The surface this binder covers is a mostly helical patch of Cse2/CasB, a subunit of the bacterial type I-E CRISPR-associated complex. It is greasy in some places and charged in others. Target residues L47, M48, A53, L56, L69 and M70 supply most of the hydrophobic area, Q57 and T65 are polar, R64 is positive, and E50 and E66 are negative. The short loops at T49 and T65 also belong to the site.

The binder is a 113-residue nanobody (VHH), numbered here sequentially along the chain rather than by an antibody scheme. Everything below, structures and binding outcomes alike, is computed from predicted models; nothing has been measured, and whether any of these designs really binds is unknown.

Target sequence: MSENYGLQEHGLQGADGTALRRWHTSLDEQRGMRAQLRRVDKPEEVLMTEAFAHFLQRVPASWRTEQQLMASALVAAILPWVKTDDVGRSFASQLKGHEERPLMSEMRFKQLLKSRTPEEFYRRLLRAVRLLDGKVNLLSLTADILQWYREFYQGPERNPVNRLAVKWARDYYAA

Starting nanobody sequence: QVQLQESGGGLVQPGGSLRLSCAASGTIVGKTIMGWYRQAPGKERELVASIVPAGTAFYAESVEGRFTISRDNVKNTLYLQMNSLKPEDTAMYYCRDWIRKSWGQGTQVTVSS

The two are predicted to dock like this:
């Protein structure tokens, strides 16, 4: 495993990852809740749904804070579109794919990286998940959403090699 | 123009109970995420309880089992029922609308023997 990705499976680790996978798996039996989350046009609309209340009950308390609320809403709005938890590669690596021609074009990838608002990020990220036909590394994507939101509110990581854009570019171009 | 007005604070002995109210205008308490916060002297404000539009409530570990957040959508009022009060619950208590980013002016709760 790489040093920068000292995570065993890319993305969320430990109890946070277990809780998220359990919630996401529950959507297979909770089709009404999955549909409710998929119907939103903007991530803040998730906040009004019973499905989001259900999500909040299953995630760690730190995700329920006012500061984390929009990150949680982004996670809950995007992950219902993940059909298969495709582990083994990071989300950015999956966007490149295995072929010479990337699944997500370099222009679209750079636009996704330069999202300036949660609404822009949501729209572009949703298109990326759909491009992958919902075959997405669940925990990798979730960790990236949380980091994007942290950088949006608190500014970029001080060390440039730890910034989301750098991590994503490294993974995308190395694939 | 969201206005939030807390009431119901006071002086109470340990083990006692109080019910706080937060009357709201310019927002609808059942259609937003509402929270109760408290601030003890020399400390930062801390979240005590929150309630989402669907009615599910969440609590700080220090108050779970003792406090209950609720609302009355007809009166457009948020409540905090506080039971088994302890001296460490002494603080100014505030309600907040998380979406509109509004604070009330607070109501003082003092628990002392």
């Amino acid at each position: 495993m790489s040093e920068n990705y000292g995570l065993q499976e890319h993305g969320l680790q430990g109890a946070d990852g277990t809780a998220l996978r359990r919630w996401h798996t529950s959507l297979d039996e909770q089709r009404g809740m999955r549909a409710q989350l998929r119907r939103v046009d903007k991530p803040e609309e998730v906040l009004m749904t019973e499905a989001f209340a259900h999500f909040l009950q299953r995630v760690p308390a730190s995700w329920r804070t006012e500061q984390q609320l929009m990150a949680s809403a982004l996670v809950a709005a995007i992950l219902p579109w993940v059909k298969t938890d495709d582990v083994g590669r990071s989300f950015a690596s999956q966007l490149k794919g295995h072929e010479e021609r990337p699944l997500m074009s370099e222009m679209r990838f750079k636009q996704l990286l330069k999202s300036r608002t949660p609404e822009e990020f949501y729209r572009r990220l949703l298109r990326a998940v759909r491009l992958l036909d919902g075959k997405v590394n669940l925990l990798s994507l979730t960790a990236d959403i949380l980091q994007w939101y942290r950088e949006f509110y608190q500014g970029p990581e001080r060390n440039p090699v730890n910034r989301l854009a750098v991590k994503w570019a490294r993974d995308y171009y190395a694939a | 123009q969201v206005q939030l007005q807390e009431s119901g604070g006071g002086l109470v002995q340990p083990g006692g109970s109080l019910r706080l109210s937060c009357a709201a205008s310019g927002t609808i308490v059942g259609k937003t995420i509402m929270g109760w916060y408290r601030q003890a002297p020399g400390k930062e404000r801390e979240l005590v309880a929150s309630i989402v539009p669907a009615g599910t409530a969440f609590y700080a570990e220090s108050v779970e089992g003792r406090f209950t957040i609720s609302r009355d959508n007809v009166k457009n009022t948020l409540y905090l029922q506080m039971n088994s009060l302890k001296p460490e619950d002494t603080a100014m208590y505030y309600c907040r609308d998380w979406i509109r980013k509004s604070w009330g002016q607070g109501t003082q709760v003092t628990v002392s023997s």

In the starting model, I33 in CDR1 sits against target residues L47 and L69. In CDR2, P53 touches M48, T56 touches Q57, and F58 lies across L56, Q57 and R64. In CDR3, W98 covers R64, T65, E66 and L69, while I99 reaches L47. Target residue E66 is the polar hub: R96 and K101 both form salt bridges to it, and the framework residue Y37 hydrogen-bonds to it. Each variant below is compared with the parent sequence, meaning the best design so far.

The first variant carries W98D, in CDR3. All told, the W98D variant is predicted to bind the target more weakly, so the parent sequence stays as it is. W98 is the broadest CDR3 contact in the parent model, touching R64, T65, E66 and L69 of the target. With D98 the model no longer places the binder reliably, so no new contacts can be read. A likely reason is that a small, negative side chain cannot replace a large aromatic one, least of all beside the acidic E66.

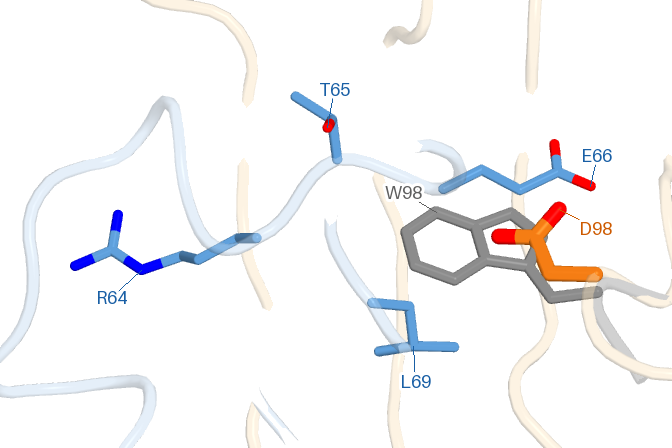
W98D laid onto the parent's pose, with the old side chain in gray, the new one in orange, and target residues R64, T65, E66 and L69 in blue. Each close-up shows one of several predicted models, with close polar atoms joined by dashes; a bond that most other predictions lack is treated as absent in the text.

Next comes R96G, also in CDR3. Given R96G, the model would expect binding that is diminished, and the mutation is not kept. R96 both packs against target residue E66 and forms a salt bridge with it. Glycine has no side chain to do either, which probably accounts for the drop. The variant's pose is too uncertain to say what G96 does instead.

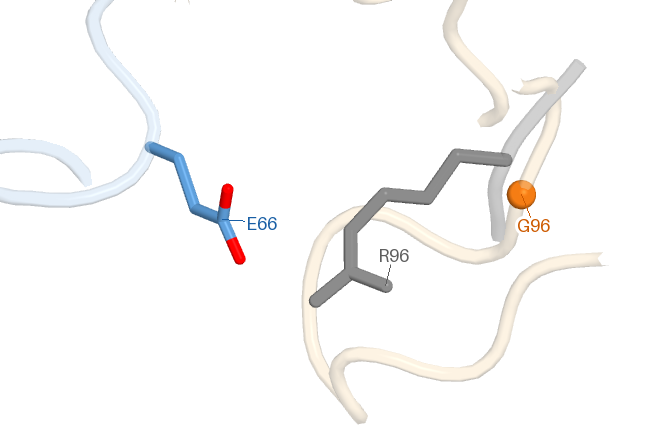
R96G, shown with target residue E66.

The third variant is V52A, in CDR2. Its affinity for the target is estimated to be lower than that of the parent sequence, which is retained. V52 makes only marginal contact with target residues A53 and L56, so there is little to lose on paper. Alanine is still hydrophobic but smaller, and the poorer fit may come from that missing bulk. The model of the variant is not dependable enough to confirm it.

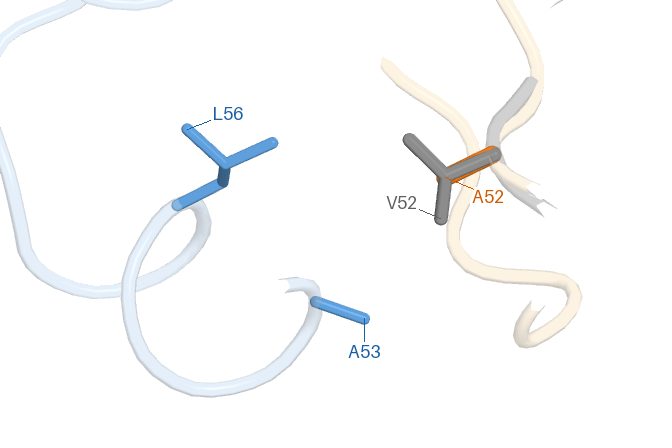
V52A laid onto the parent's pose, with target residues A53 and L56.

K101N changes a residue near the end of CDR3. Basically, K101N is predicted to push binding downward, and K101 remains in the parent sequence. In the parent model K101 forms a salt bridge with target residue E66. Asparagine is polar but uncharged, so it cannot make that ionic pairing, and this is the simplest reading of the result. Where N101 ends up is not settled by the model.

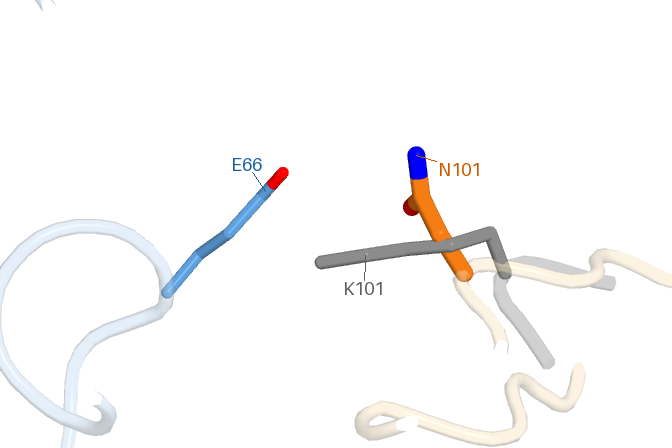
K101N, shown with target residue E66.

F58Q lies at the far end of CDR2. With F58Q, this binder is predicted to grip the target worse, and the mutation is dropped. F58 lies against target residues L56, Q57 and R64. Glutamine gives up the aromatic ring for a polar amide, which probably suits the hydrophobic part of this contact poorly. No trustworthy placement emerges for Q58.

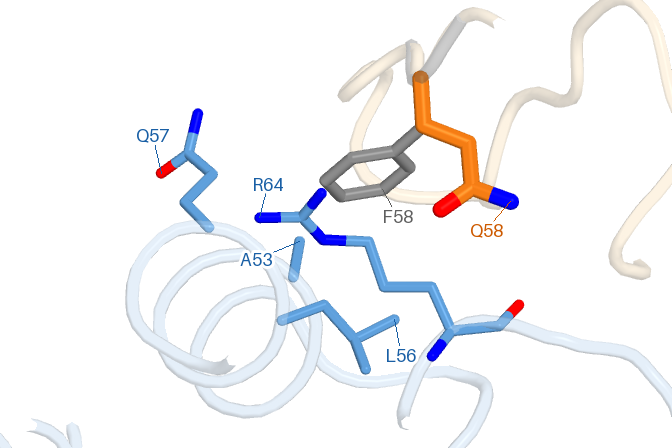
F58Q laid onto the parent's pose, with target residues A53, L56, Q57 and R64.

A54E is another CDR2 mutation. It is likely, by the model's estimate, to be detrimental to binding the target relative to the parent sequence, which carries on unchanged. A54 makes only glancing contact with target residues T49, E50 and A53. Glutamate is larger and negative, and placing it near the target's own E50 plausibly brings crowding, charge repulsion or both. The variant's pose is too unsure to separate the two.

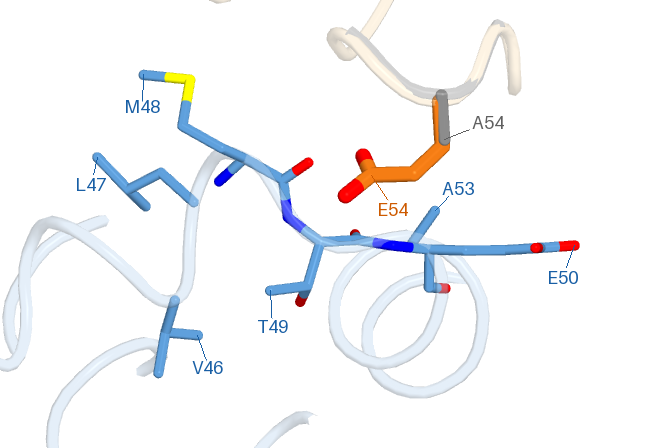
A54E laid onto the parent's pose, with target residues V46, L47, M48, T49, E50 and A53.

K31R moves to CDR1. All told, the K31R variant is predicted to bind the target more strongly, and R31 enters the parent sequence. K31 only grazes target residue M48, whereas R31 settles against it. The positive charge is the same in both, so the gain may come from arginine's larger side chain covering more of the methionine.

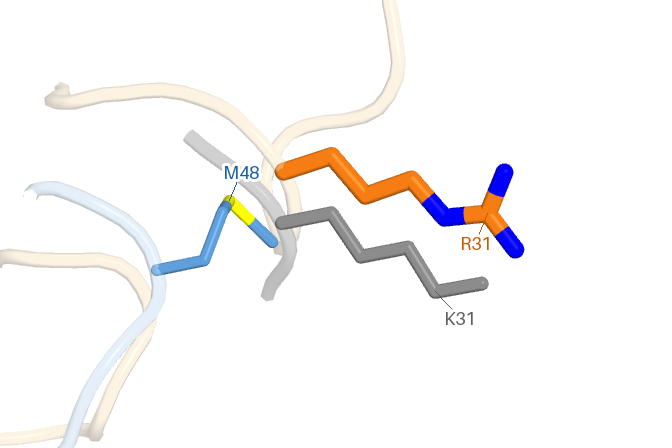
K31R, shown with target residue M48.

G30W is the neighboring position in CDR1, tested with R31 in place. Given G30W, the model would expect binding that is improved, and W30 joins the parent sequence. The contacts do not explain why. G30 had only a slight brush with target residue M48, W30 makes no lasting contact with the target at all, and R31 loses its hold on M48 in this model. The benefit is best recorded as a prediction without a visible cause.

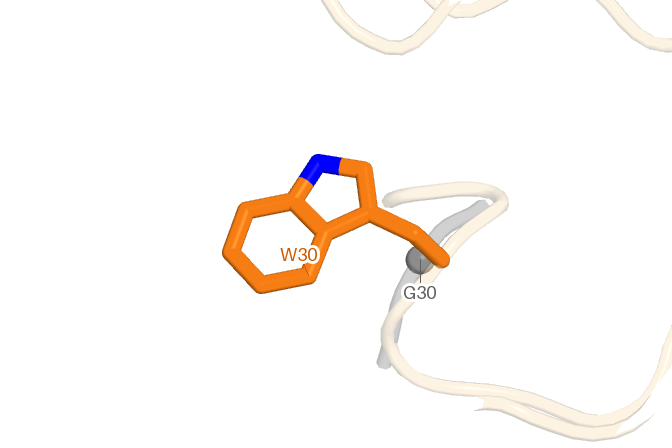
G30W, with no target residue close enough to be drawn.

I33V trims a buried-type side chain in CDR1. The I33V variant's affinity for the target is estimated to be higher than that of the parent sequence, so V33 is carried forward. Both I33 and V33 pack against target residue L69. Around them, P53 of the binder gains contact with the target's L47, while V52 loses its contact with A53. Valine is hydrophobic like isoleucine but slightly smaller, which may let the neighboring loop settle closer to L47.

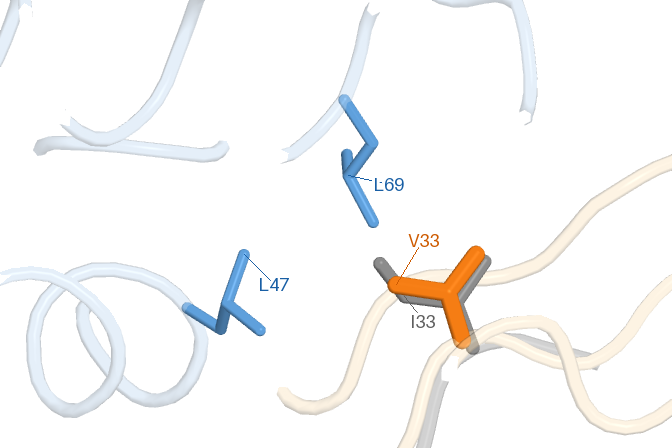
I33V, shown with target residues L47 and L69.

V33L returns to the same position with a different hydrophobic residue. Basically, V33L is predicted to push binding sharply downward, and V33 stays. V33 sits against target residue L69, but the L33 model gives no placement worth trusting. Leucine is no bulkier than the isoleucine that was there at the start, so size alone is not a sufficient explanation. The different branching of the side chain may matter, though the model does not show how.

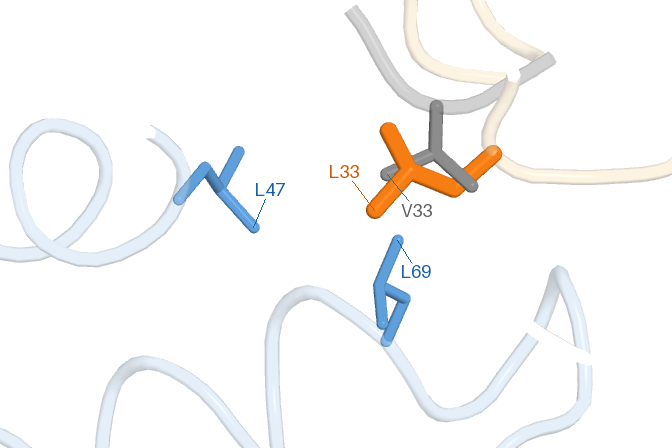
V33L, shown with target residues L47 and L69.

R96L tests the CDR3 arginine again, this time with a hydrophobic replacement. With R96L, this binder is predicted to grip the target far worse, so R96 is retained. The salt bridge and packing to target residue E66 both disappear, L96 finds no lasting partner, and the whole pose shifts. Y37 also loses its hydrogen bond to E66. Leucine has bulk but no charge, which suggests that filling the space is not enough next to an acidic residue.

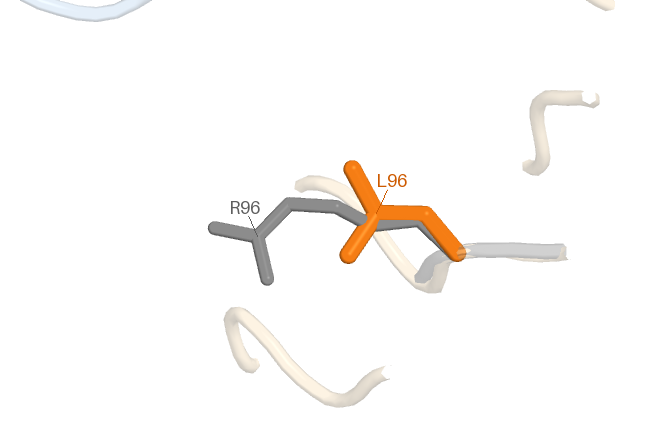
R96L, with the parent binder laid onto the variant's pose and no target residue close enough to be drawn.

F58Q is tried a second time, now with W30, R31 and V33 in the background. It is likely, again by prediction, to be strongly detrimental to binding the target relative to the parent sequence, and F58 remains. The contacts at stake are the same as before: target residues L56, Q57 and R64. The polar amide again looks like a poor stand-in for the aromatic ring, and again the pose of the variant cannot be relied on. The penalty is larger in this background than in the starting one.

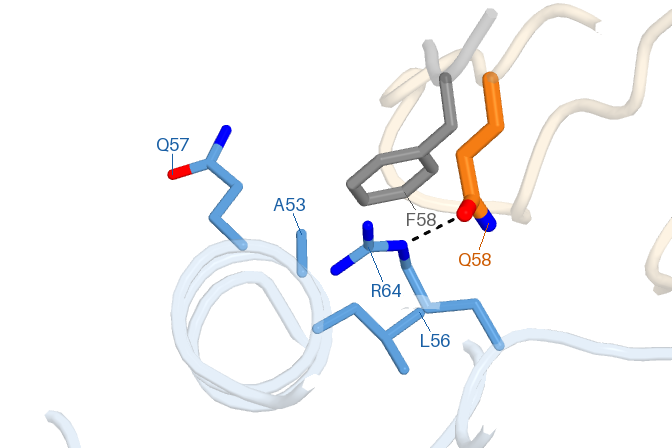
F58Q in the W30, R31 and V33 background, with target residues A53, L56, Q57 and R64.

P53N goes to the tip of CDR2. All told, the P53N variant is predicted to bind the target much more weakly, and it is set aside. In the parent model P53 touches both L47 and M48 of the target. Asparagine is polar, so it is probably a bad match for two hydrophobic neighbors. The model does not fix where N53 sits.

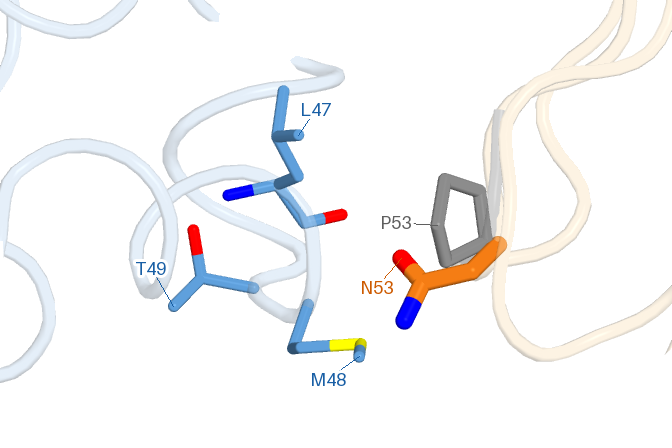
P53N, shown with target residues L47, M48 and T49.

P53S places a smaller polar residue at the same spot. Given P53S, the model would expect binding that is greatly diminished, and P53 is kept. This variant has a readable pose: S53 still touches target residue M48 but no longer L47, and K101 of the binder loses its salt bridge with E66. Serine offers less hydrophobic surface, which fits the lost L47 contact. Why K101 is affected is not clear from the contacts.

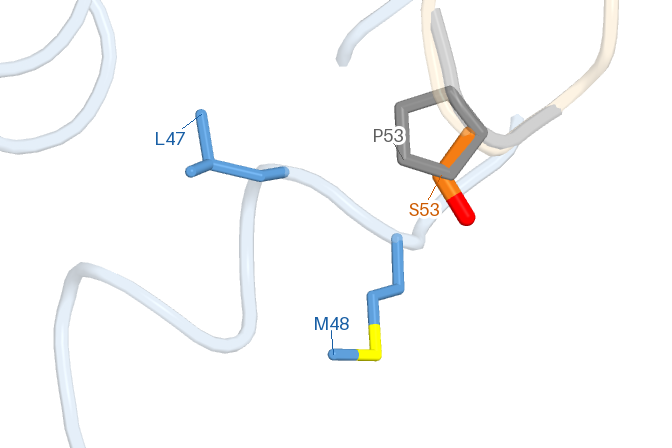
P53S, shown with target residues L47 and M48.

W98Y closes the series with a milder change at the CDR3 tryptophan. The W98Y variant's affinity for the target is estimated to be far lower than that of the parent sequence, which therefore stands. W98 spans target residues R64, T65, E66 and L69. Tyrosine keeps an aromatic ring but is smaller, so aromaticity alone seems not to be enough here; the full size of tryptophan probably counts. The pose of Y98 is uncertain.

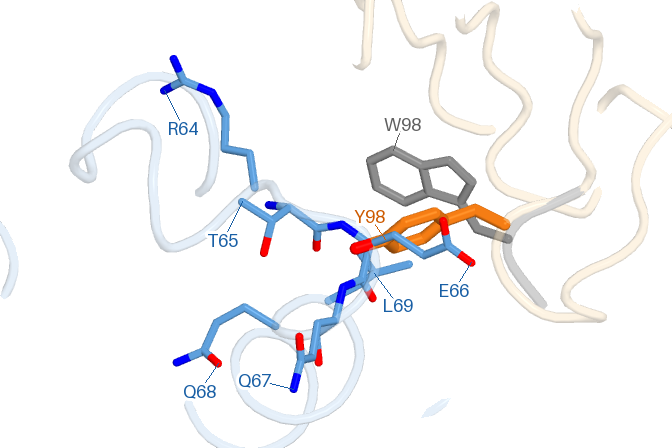
W98Y laid onto the parent's pose, with target residues R64, T65, E66, Q67, Q68 and L69.

The best design overall is therefore the starting nanobody with G30W + K31R + I33V, and it is predicted to bind far better than the start.

Final nanobody sequence: QVQLQESGGGLVQPGGSLRLSCAASGTIVWRTVMGWYRQAPGKERELVASIVPAGTAFYAESVEGRFTISRDNVKNTLYLQMNSLKPEDTAMYYCRDWIRKSWGQGTQVTVSS

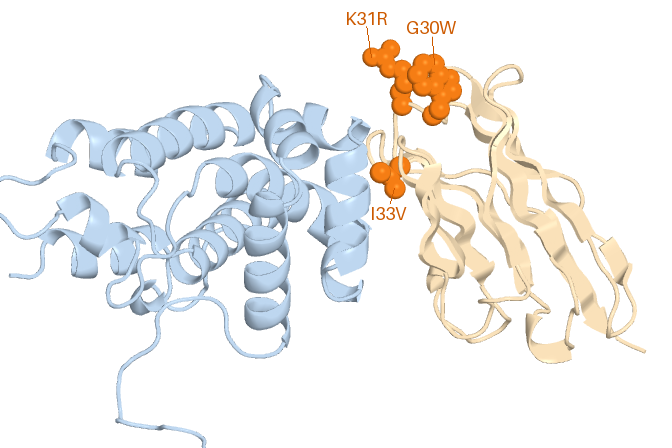
The whole final complex, with the target in pale blue, the binder in pale orange, and the side chains changed from the start (W30, R31 and V33) as orange spheres.

What this target wants, as far as the predictions go, is a charged anchor surrounded by well-fitted hydrophobic contacts. Target residue E66 favors positive partners: R96 and K101 both pair with it in the final model, and neither glycine or leucine at 96 nor asparagine at 101 is an adequate substitute. Position 98 favors tryptophan, since both an acid and a smaller aromatic are predicted to be worse.

On the hydrophobic side, the predictions favor phenylalanine at 58, against L56, Q57 and R64, and proline at 53, against L47 and M48; the polar replacements tried at each lose out. Position 33 favors a compact, branched side chain against L69, with valine ahead of isoleucine and leucine far behind. Position 52 seems to need more than alanine, and position 54 is a poor place for a negative charge close to E50.

At position 31 arginine is preferred to lysine, probably through M48, which it touches in the final model. Tryptophan at 30 is also favored, but without a contact to explain it, so it is the least transferable of these lessons. The things to avoid are acids near E50 and E66, polar side chains over the hydrophobic patch, and the assumption that a similar residue will fit equally well.